The starting design is an 88-residue helical minibinder that lays its first helix across the target, with support from its second. The target is a YhcG N-terminal domain-containing protein from Bacteroidota.

Target sequence: MERALHNIDENLLESIKHIFLNARKNVTQKINQDLILTYWQIGKEIVETEQKNNIDNQTSRQIILNLSKQLTNEIGKGFSRSNLFNMRKFYIEYPNVQTLSGHLGNKPTGI

Starting design: SEKEKEIRELLTRIQILMFQLAMYADLFGGVSEDDQKEANDLIQAKEVDPKKIAKLAKRILKKTKEEEVKVVLEDILETIEALEEAEQ

Computed backbone of the complex, before any changes:
């Protein structure tokens, strides 16, 4: 009886841990997908604004420097100059949102 | 071919994850300045270099406490492992 109750407690503990840790991982993955798509949209906005206004590379760098200062002040972390250039490059490399979404939704199967 | 398509898709996945790592390092922290610079250099390279990326990912994974960064690093390493298997 006592050994059987101990085994039940251990099995129940592991089951509860599995349920909770899986749920936390799933939430983190959904947040990550939303964040990377948001960065893609920011990159898209930067690139399309540059194209619409025929902005050269020197002017683009100045715009990104100013955006970095203003976004960091108004929103917070995540808007360094380097990160905004990465968002811009990310959109340039992957302009098709349908292709990008496919890569975000499917993890590679390692077996 | 199907094998070449799979390899191309895995390389694309790795590149997307590297962008994610660089952007998350800026957002969440938990990555040294030297490691963050190396991640950005690898993103700017003409080709994906899975060996250098795996080495960087393992180094950051040992040091970081940020869960969001850890998840990305684990995804990177899993994707590189899948690439190595597909290339056999």
């Amino acid at each position: 009886m006592e050994r059987a109750l101990h085994n039940i407690d251990e099995n129940l503990l592991e089951s509860i841990k599995h349920i909770f840790l899986n749920a936390r991982k799933n939430v983190t993955q959904k947040i990550n997908q939303d964040l990377i798509l948001t960065y893609w949209q920011i990159g898209k906005e930067i690139v399309e604004t540059e194209q619409k206004n025929n902005i050269d590379n020197q002017t683009s760098r100045q715009i990104i420097l100013n955006l970095s200062k203003q976004l960091t002040n108004e929103i917070g972390k995540g808007f360094s100059r380097s990160n905004l250039f990465n968002m811009r490059k990310f959109y340039i490399e992957y302009p098709n949102v349908q292709t990008l979404s496919g890569h975000l939704g499917n993890k590679p199967t390692g077996i | 071919s199907e094998k070449e398509k799979e390899i191309r898709e895995l390389l694309t996945r790795i590149q997307i994850l590297m962008f994610q790592l660089a952007m998350y390092a800026d957002l969440f922290g938990g990555v040294s300045e030297d490691d963050q610079k190396e991640a950005n250099d690898l993103i700017q390279a003409k080709e994906v270099d899975p060996k250098k990326i795996a080495k960087l990912a393992k180094r950051i994974l040992k040091k970081t406490k940020e869960e969001e960064v850890k998840v990305v690093l684990e995804d990177i390493l899993e994707t590189i492992e899948a690439l190595e298997e597909a290339e056999q």

Nothing here was measured; all structures and outcomes are computed predictions. Each mutant is built from and compared with the baseline, the best design so far. Edits always refer to binder residues.

The first mutant combines T12A, Q15F, N40H and E68G. On the binder, Thr12 rests against target Tyr94 and His103, Gln15 hydrogen-bonds to target Tyr94, Asn40 bonds to target Ser82 and Asn86, and Glu68 grazes target Thr28 and Asn32. The calculation disfavors the set. No reliable binding pose emerges; lost hydrogen bonds may be responsible, but no edit can be singled out.

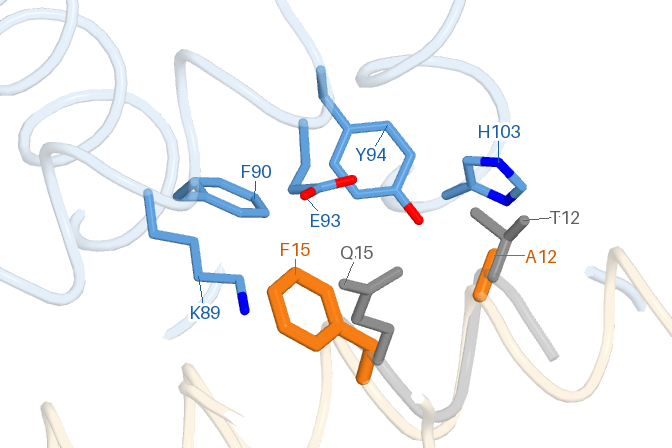
Q15F and T12A by target Tyr94 and His103, with old side chains gray, new ones orange and target residues blue. These views use one predicted model apiece and draw its polar contacts as dashes; the discussion ignores those that don't recur across predictions.

Next come R13N and D26Q. Binder Arg13 hydrogen-bonds to the backbone of target His103, while binder Asp26 bonds to the target's loop backbone at Phe79 and Ser80 and to its Ser80 and Asn83 side chains. This pair is strongly disfavored, and its placement is uncertain. Glutamine, longer and uncharged, probably fits that network poorly, though R13N may contribute.

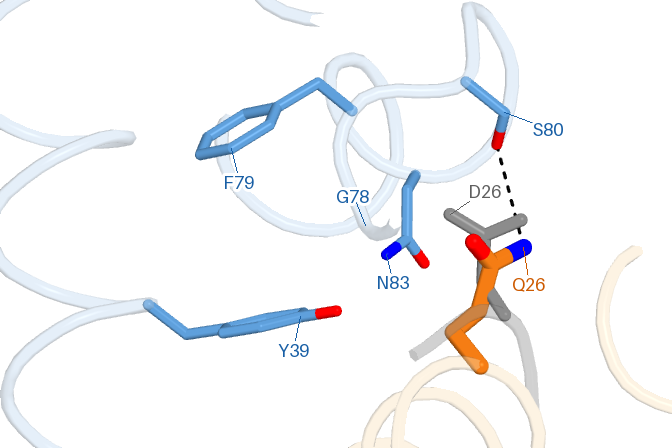
D26Q beside target Phe79, Ser80 and Asn83.

R13L, Q20D, D26E and D75N alter the same two positions, plus binder Gln20, which touches target Ile36, and binder Asp75, which has no steady partner. The calculation goes heavily against them and finds no dependable pose. Glutamate keeps the charge at position 26, so length may matter, but the other edits cloud that inference.

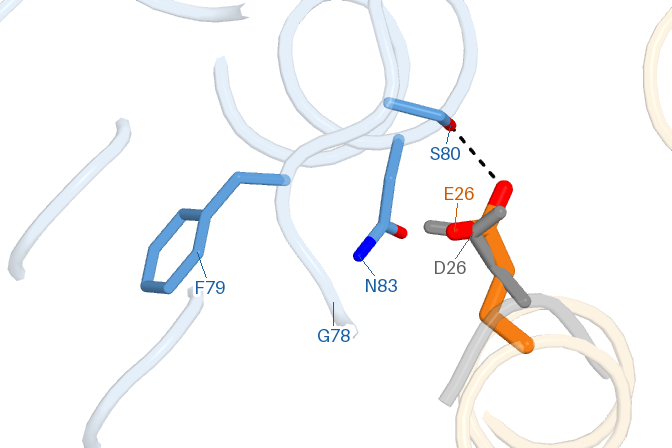
D26E with target Gly78, Phe79, Ser80 and Asn83.

Another mutant carries L10W, D26Y, L27M and E85H. Next to the binder's loop-bound Asp26, Leu27 lies against target Leu35, Lys77 and Gly78; binder Leu10 and Glu85 make no lasting contact. It too is strongly disfavored, leaving no trustworthy contacts to inspect. A bulky tyrosine plausibly cannot replace a compact carboxylate against the loop.

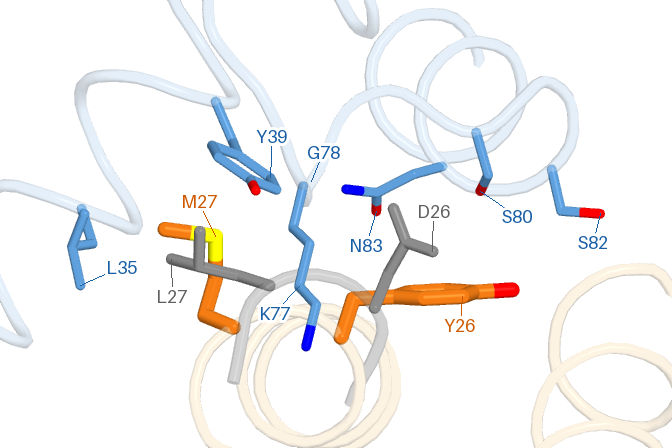
D26Y and L27M near target Leu35, Lys77, Ser80 and Asn83.

I16H and N40Y replace binder Ile16, nestled among target Phe90, Tyr94, Leu100 and His103, and binder Asn40, the partner of target Ser82 and Asn86. The calculation disfavors them by a wide margin, and the pose is unresolved. A polar ring in a greasy patch, lost bonds at position 40, or both could explain it.

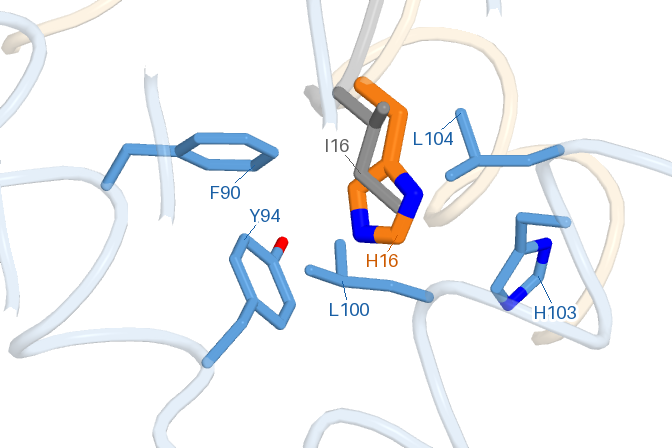
I16H among target Phe90, Tyr94, Leu100 and His103.

F19Q alone changes the binder ring that lies on target Asn86, Lys89 and Phe90. It is strongly disfavored, so the starting design remains the baseline. Although the mutant cannot be placed reliably, this isolated edit suggests that the site needs a broad packing surface, which glutamine lacks.

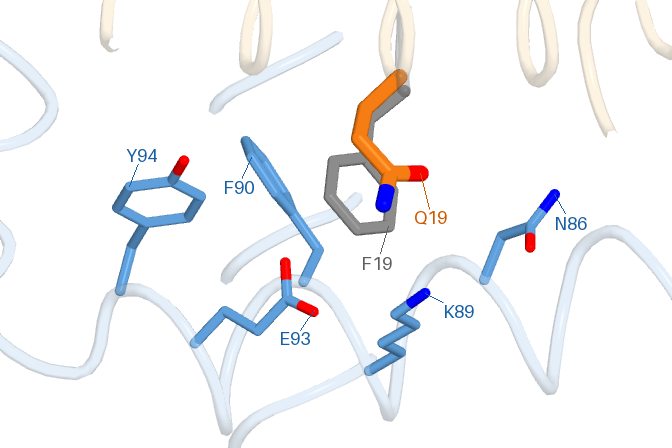
F19Q facing target Asn86, Lys89 and Phe90.

F19Y and Y24V add a hydroxyl to that ring and shrink binder Tyr24, which hydrogen-bonds to target Asn32 and touches target Leu35 and Tyr39. The calculation strongly favors the pair, which becomes the baseline. Binder Tyr19 keeps its packing on target Asn86 and Phe90 and bonds to target Lys89 and Glu93. Binder Val24 touches only target Asn32, whose backbone now bonds to binder Gln20. New polar contacts or relief of crowding could account for the gain.

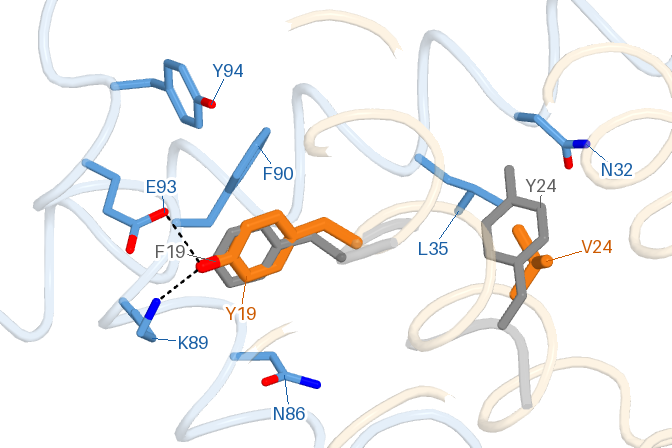
F19Y and Y24V with target Asn32, Lys89, Phe90 and Glu93.

Consider M23W, D26Q, E68Q and E78Q. Binder Met23 sits among target Ile36, Tyr39, Asn86, Met87 and Phe90. Also on the binder, Asp26 holds the loop, Glu68 meets target Thr28 and Asn32, and Glu78 brushes target Lys25. The combination is heavily disfavored. Trp23 retains the methionine's partners, but Gln26 loses the hydrogen bonds to target Phe79 and Asn83, again suggesting that the loop prefers aspartate.

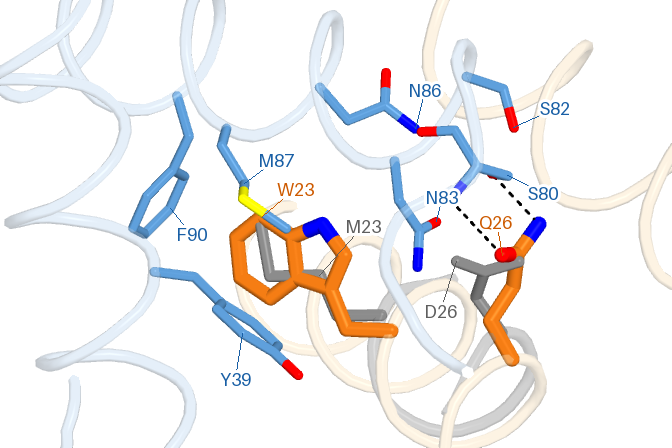
M23W and D26Q near target Tyr39, Ser80, Asn83 and Phe90.

L27K replaces the binder leucine lying against target Leu35, Lys77 and Gly78. Favored by the calculation, it joins the baseline. Of those partners the lysine keeps only Leu35, so the contacts do not explain the improvement.

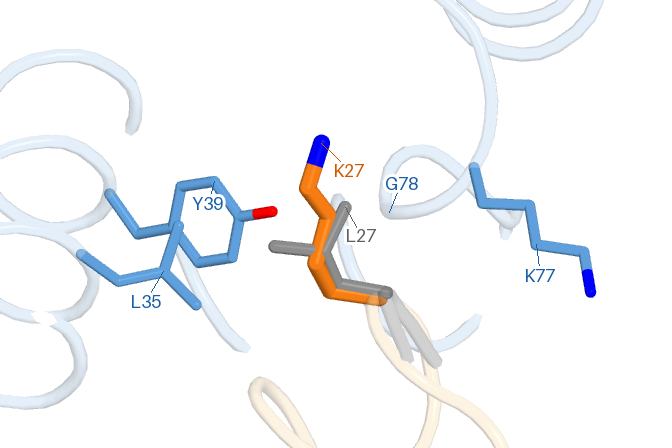
L27K alongside target Leu35, Lys77 and Gly78.

Y19F and V71E remove the hydroxyl bonded to target Glu93 and replace a fourth-helix valine touching target Thr28 and Gln29. The calculation is essentially indifferent, and the baseline stays. Binder Phe19 still packs but loses that bond, while binder Glu71 gains a salt bridge to target Lys25 and a hydrogen bond to target Gln29. The effects may cancel, or both may be small.

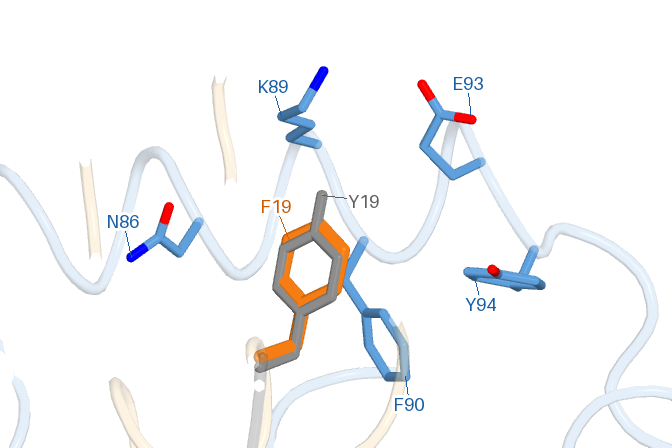
Y19F next to target Lys89, Phe90 and Glu93.

E6R reverses the charge of a first-helix residue with no stable target contact. It is neither favored nor disfavored, and is not kept. The arginine finds no steady partner either, which probably explains the tie.

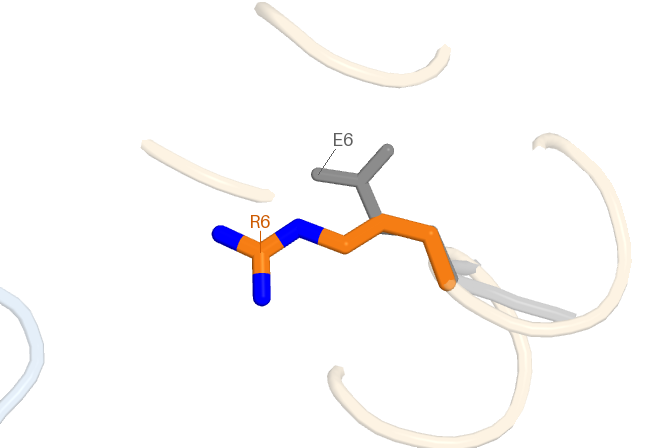
E6R, with no target residue near enough to draw.

E9H and M23I change binder Glu9, which leans on target His103, and binder Met23, in the pocket between target helices. The calculation disfavors this mutant. Binder His9 adds a hydrogen bond to target His103, but binder Ile23 reaches only target Ile36 and Tyr39, losing Asn83, Asn86, Met87 and Phe90. The branched side chain seems too short to span the pocket.

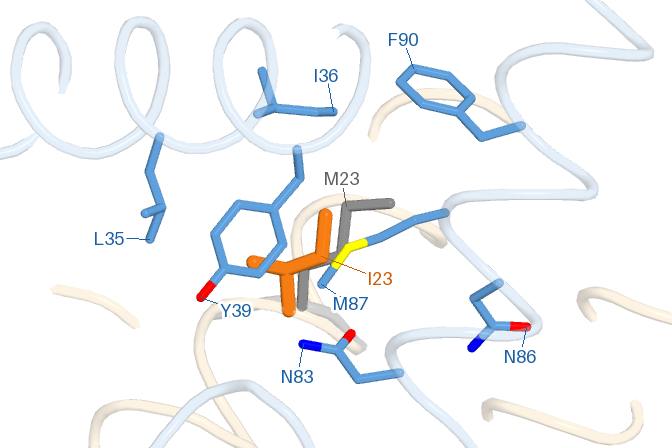
M23I amid target Ile36, Tyr39, Met87 and Phe90.

Q20R replaces the glutamine that bonds to the backbone of target Asn32 and touches target Ile36. This edit is disfavored. Arginine keeps the Ile36 contact but gives up the hydrogen bond, the likely cost.

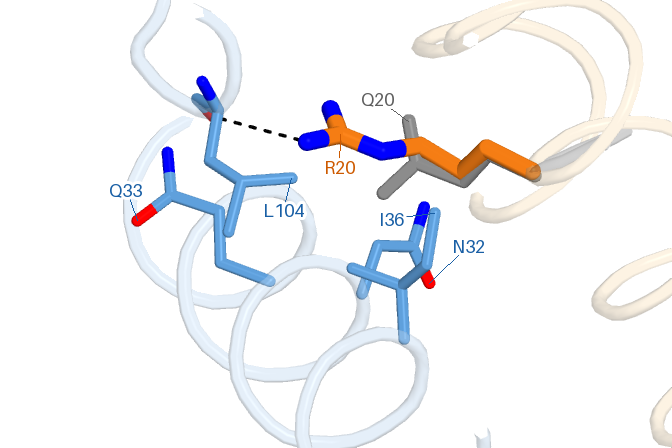
Q20R close to target Asn32 and Ile36.

Now take E6R, E9S, Q15H and E68K. In the baseline binder, Glu6 is unengaged, Glu9 touches target His103, Gln15 bonds to target Glu93 and Tyr94, and Glu68 meets target Thr28 and Asn32. The calculation favors the set, and all four carry forward. Binder His15 keeps the bond to target Tyr94, binder Lys68 reaches target Ile31, and Arg6 and Ser9 only skim the target. Binder Arg13 and Ile16 gain contact with target Leu104, and binder Lys27 bonds to the backbone of target Lys77. Better overall seating may be the reason, though no single edit can take credit.

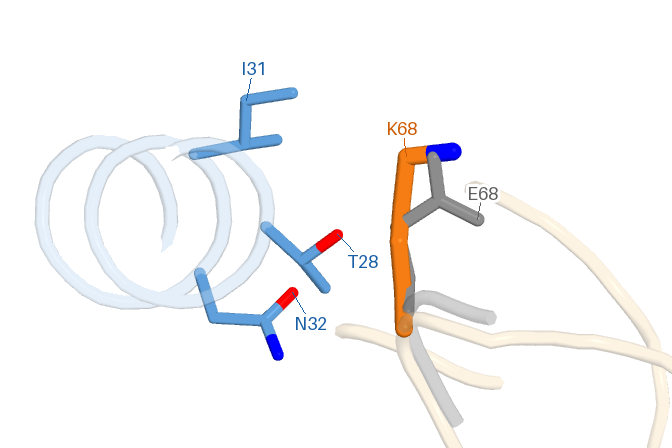
E68K with target Thr28, Ile31 and Asn32.

Q44D shortens a second-helix residue that hydrogen-bonds to target Asn86 and Lys89. The calculation shows no real preference, so the glutamine stays. Aspartate trades those bonds for a salt bridge to target Lys89, apparently an even exchange.

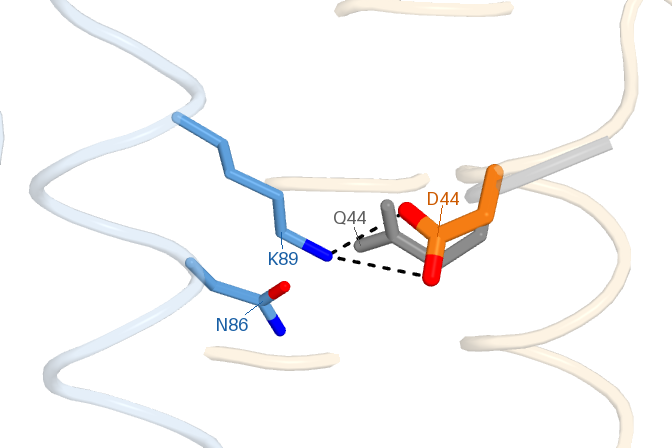
Q44D opposite target Asn86 and Lys89.

L10F, R13V, D26V and F28Y all fall in the first helix. There Leu10 has no regular partner, Arg13 bonds to the target backbone at His103 and Leu104, Asp26 holds the loop, and Phe28 touches target Ile31. The mutant is strongly disfavored and has no credible pose. Valine side chains cannot hydrogen-bond, a likely problem at positions 13 and 26.

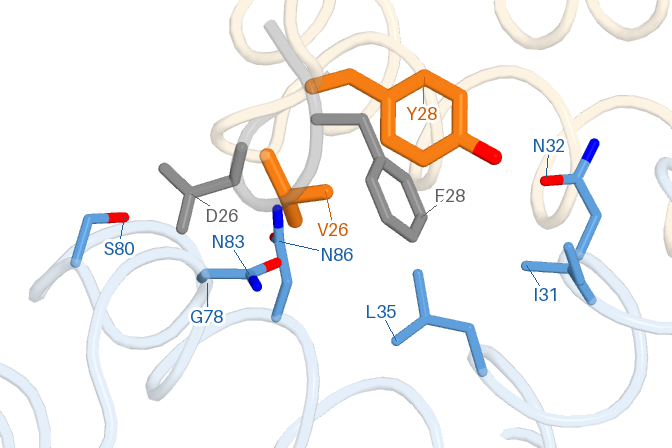
D26V and F28Y, laid onto the baseline's pose, near target Ile31, Ser80 and Asn83.

R6K, M23A, K27Y and E85K are made together. On the binder, Arg6 grazes target Pro108 and Thr109, Met23 fills its pocket, Lys27 contacts target Leu35, Lys77 and Gly78, and Glu85 has no steady contact. The calculation disfavors them, and the baseline stands. Binder Tyr27 still meets target Leu35 and Lys77, but binder Ala23 touches only target Leu35 and Tyr39. As with isoleucine, an underfilled pocket is a plausible cause.

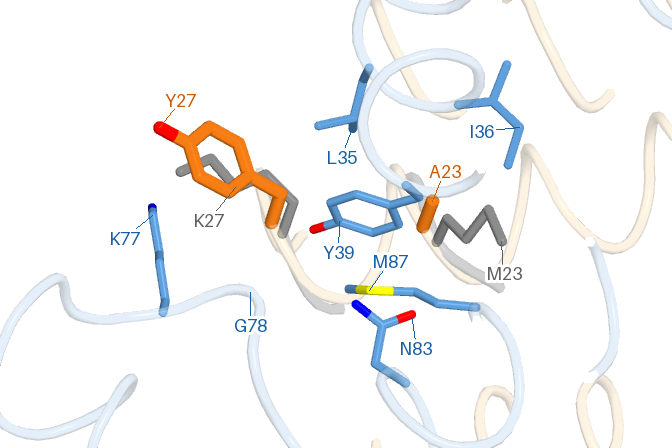
M23A and K27Y among target Leu35, Tyr39, Lys77 and Met87.

The best design overall carries E6R, E9S, Q15H, F19Y, Y24V, L27K and E68K. The calculation strongly favors it over the start and predicts its interface with confidence.

Final design: SEKEKRIRSLLTRIHILMYQLAMVADKFGGVSEDDQKEANDLIQAKEVDPKKIAKLAKRILKKTKEEKVKVVLEDILETIEALEEAEQ

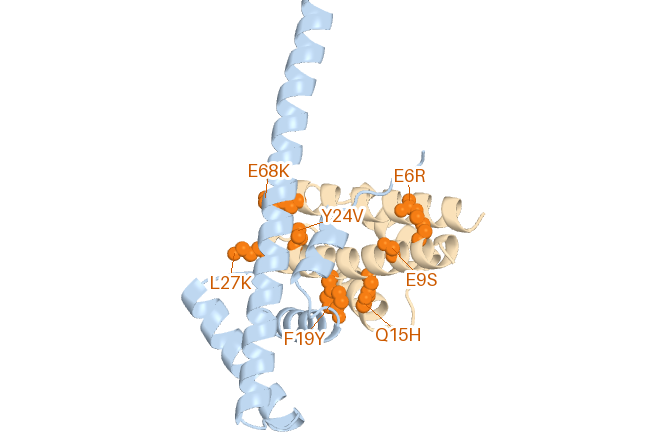
The final complex, with the target pale blue, the binder pale orange and side chains that differ from the start as orange spheres.

Against this target, the predictions favor a first helix with a nonpolar center: isoleucine at binder position 16 against target Phe90, Tyr94 and Leu100, tyrosine or phenylalanine at 19, and a long, flexible methionine at 23. Around that center they favor hydrogen bonds to the target backbone, from binder Gln20 and especially Asp26. Every mutant lacking that aspartate is strongly disfavored, although each has other edits too.

The preferred binder also has lysine at 27 and, on evidence from combined edits, valine at 24, histidine at 15 and lysine at 68. Its Arg13 and Asn40 add polar contacts, and position 44 accepts glutamine or aspartate. The predictions argue against glutamine at 19 and arginine at 20 and, less directly, against replacing Asp26, shortening Met23 or making position 16 polar.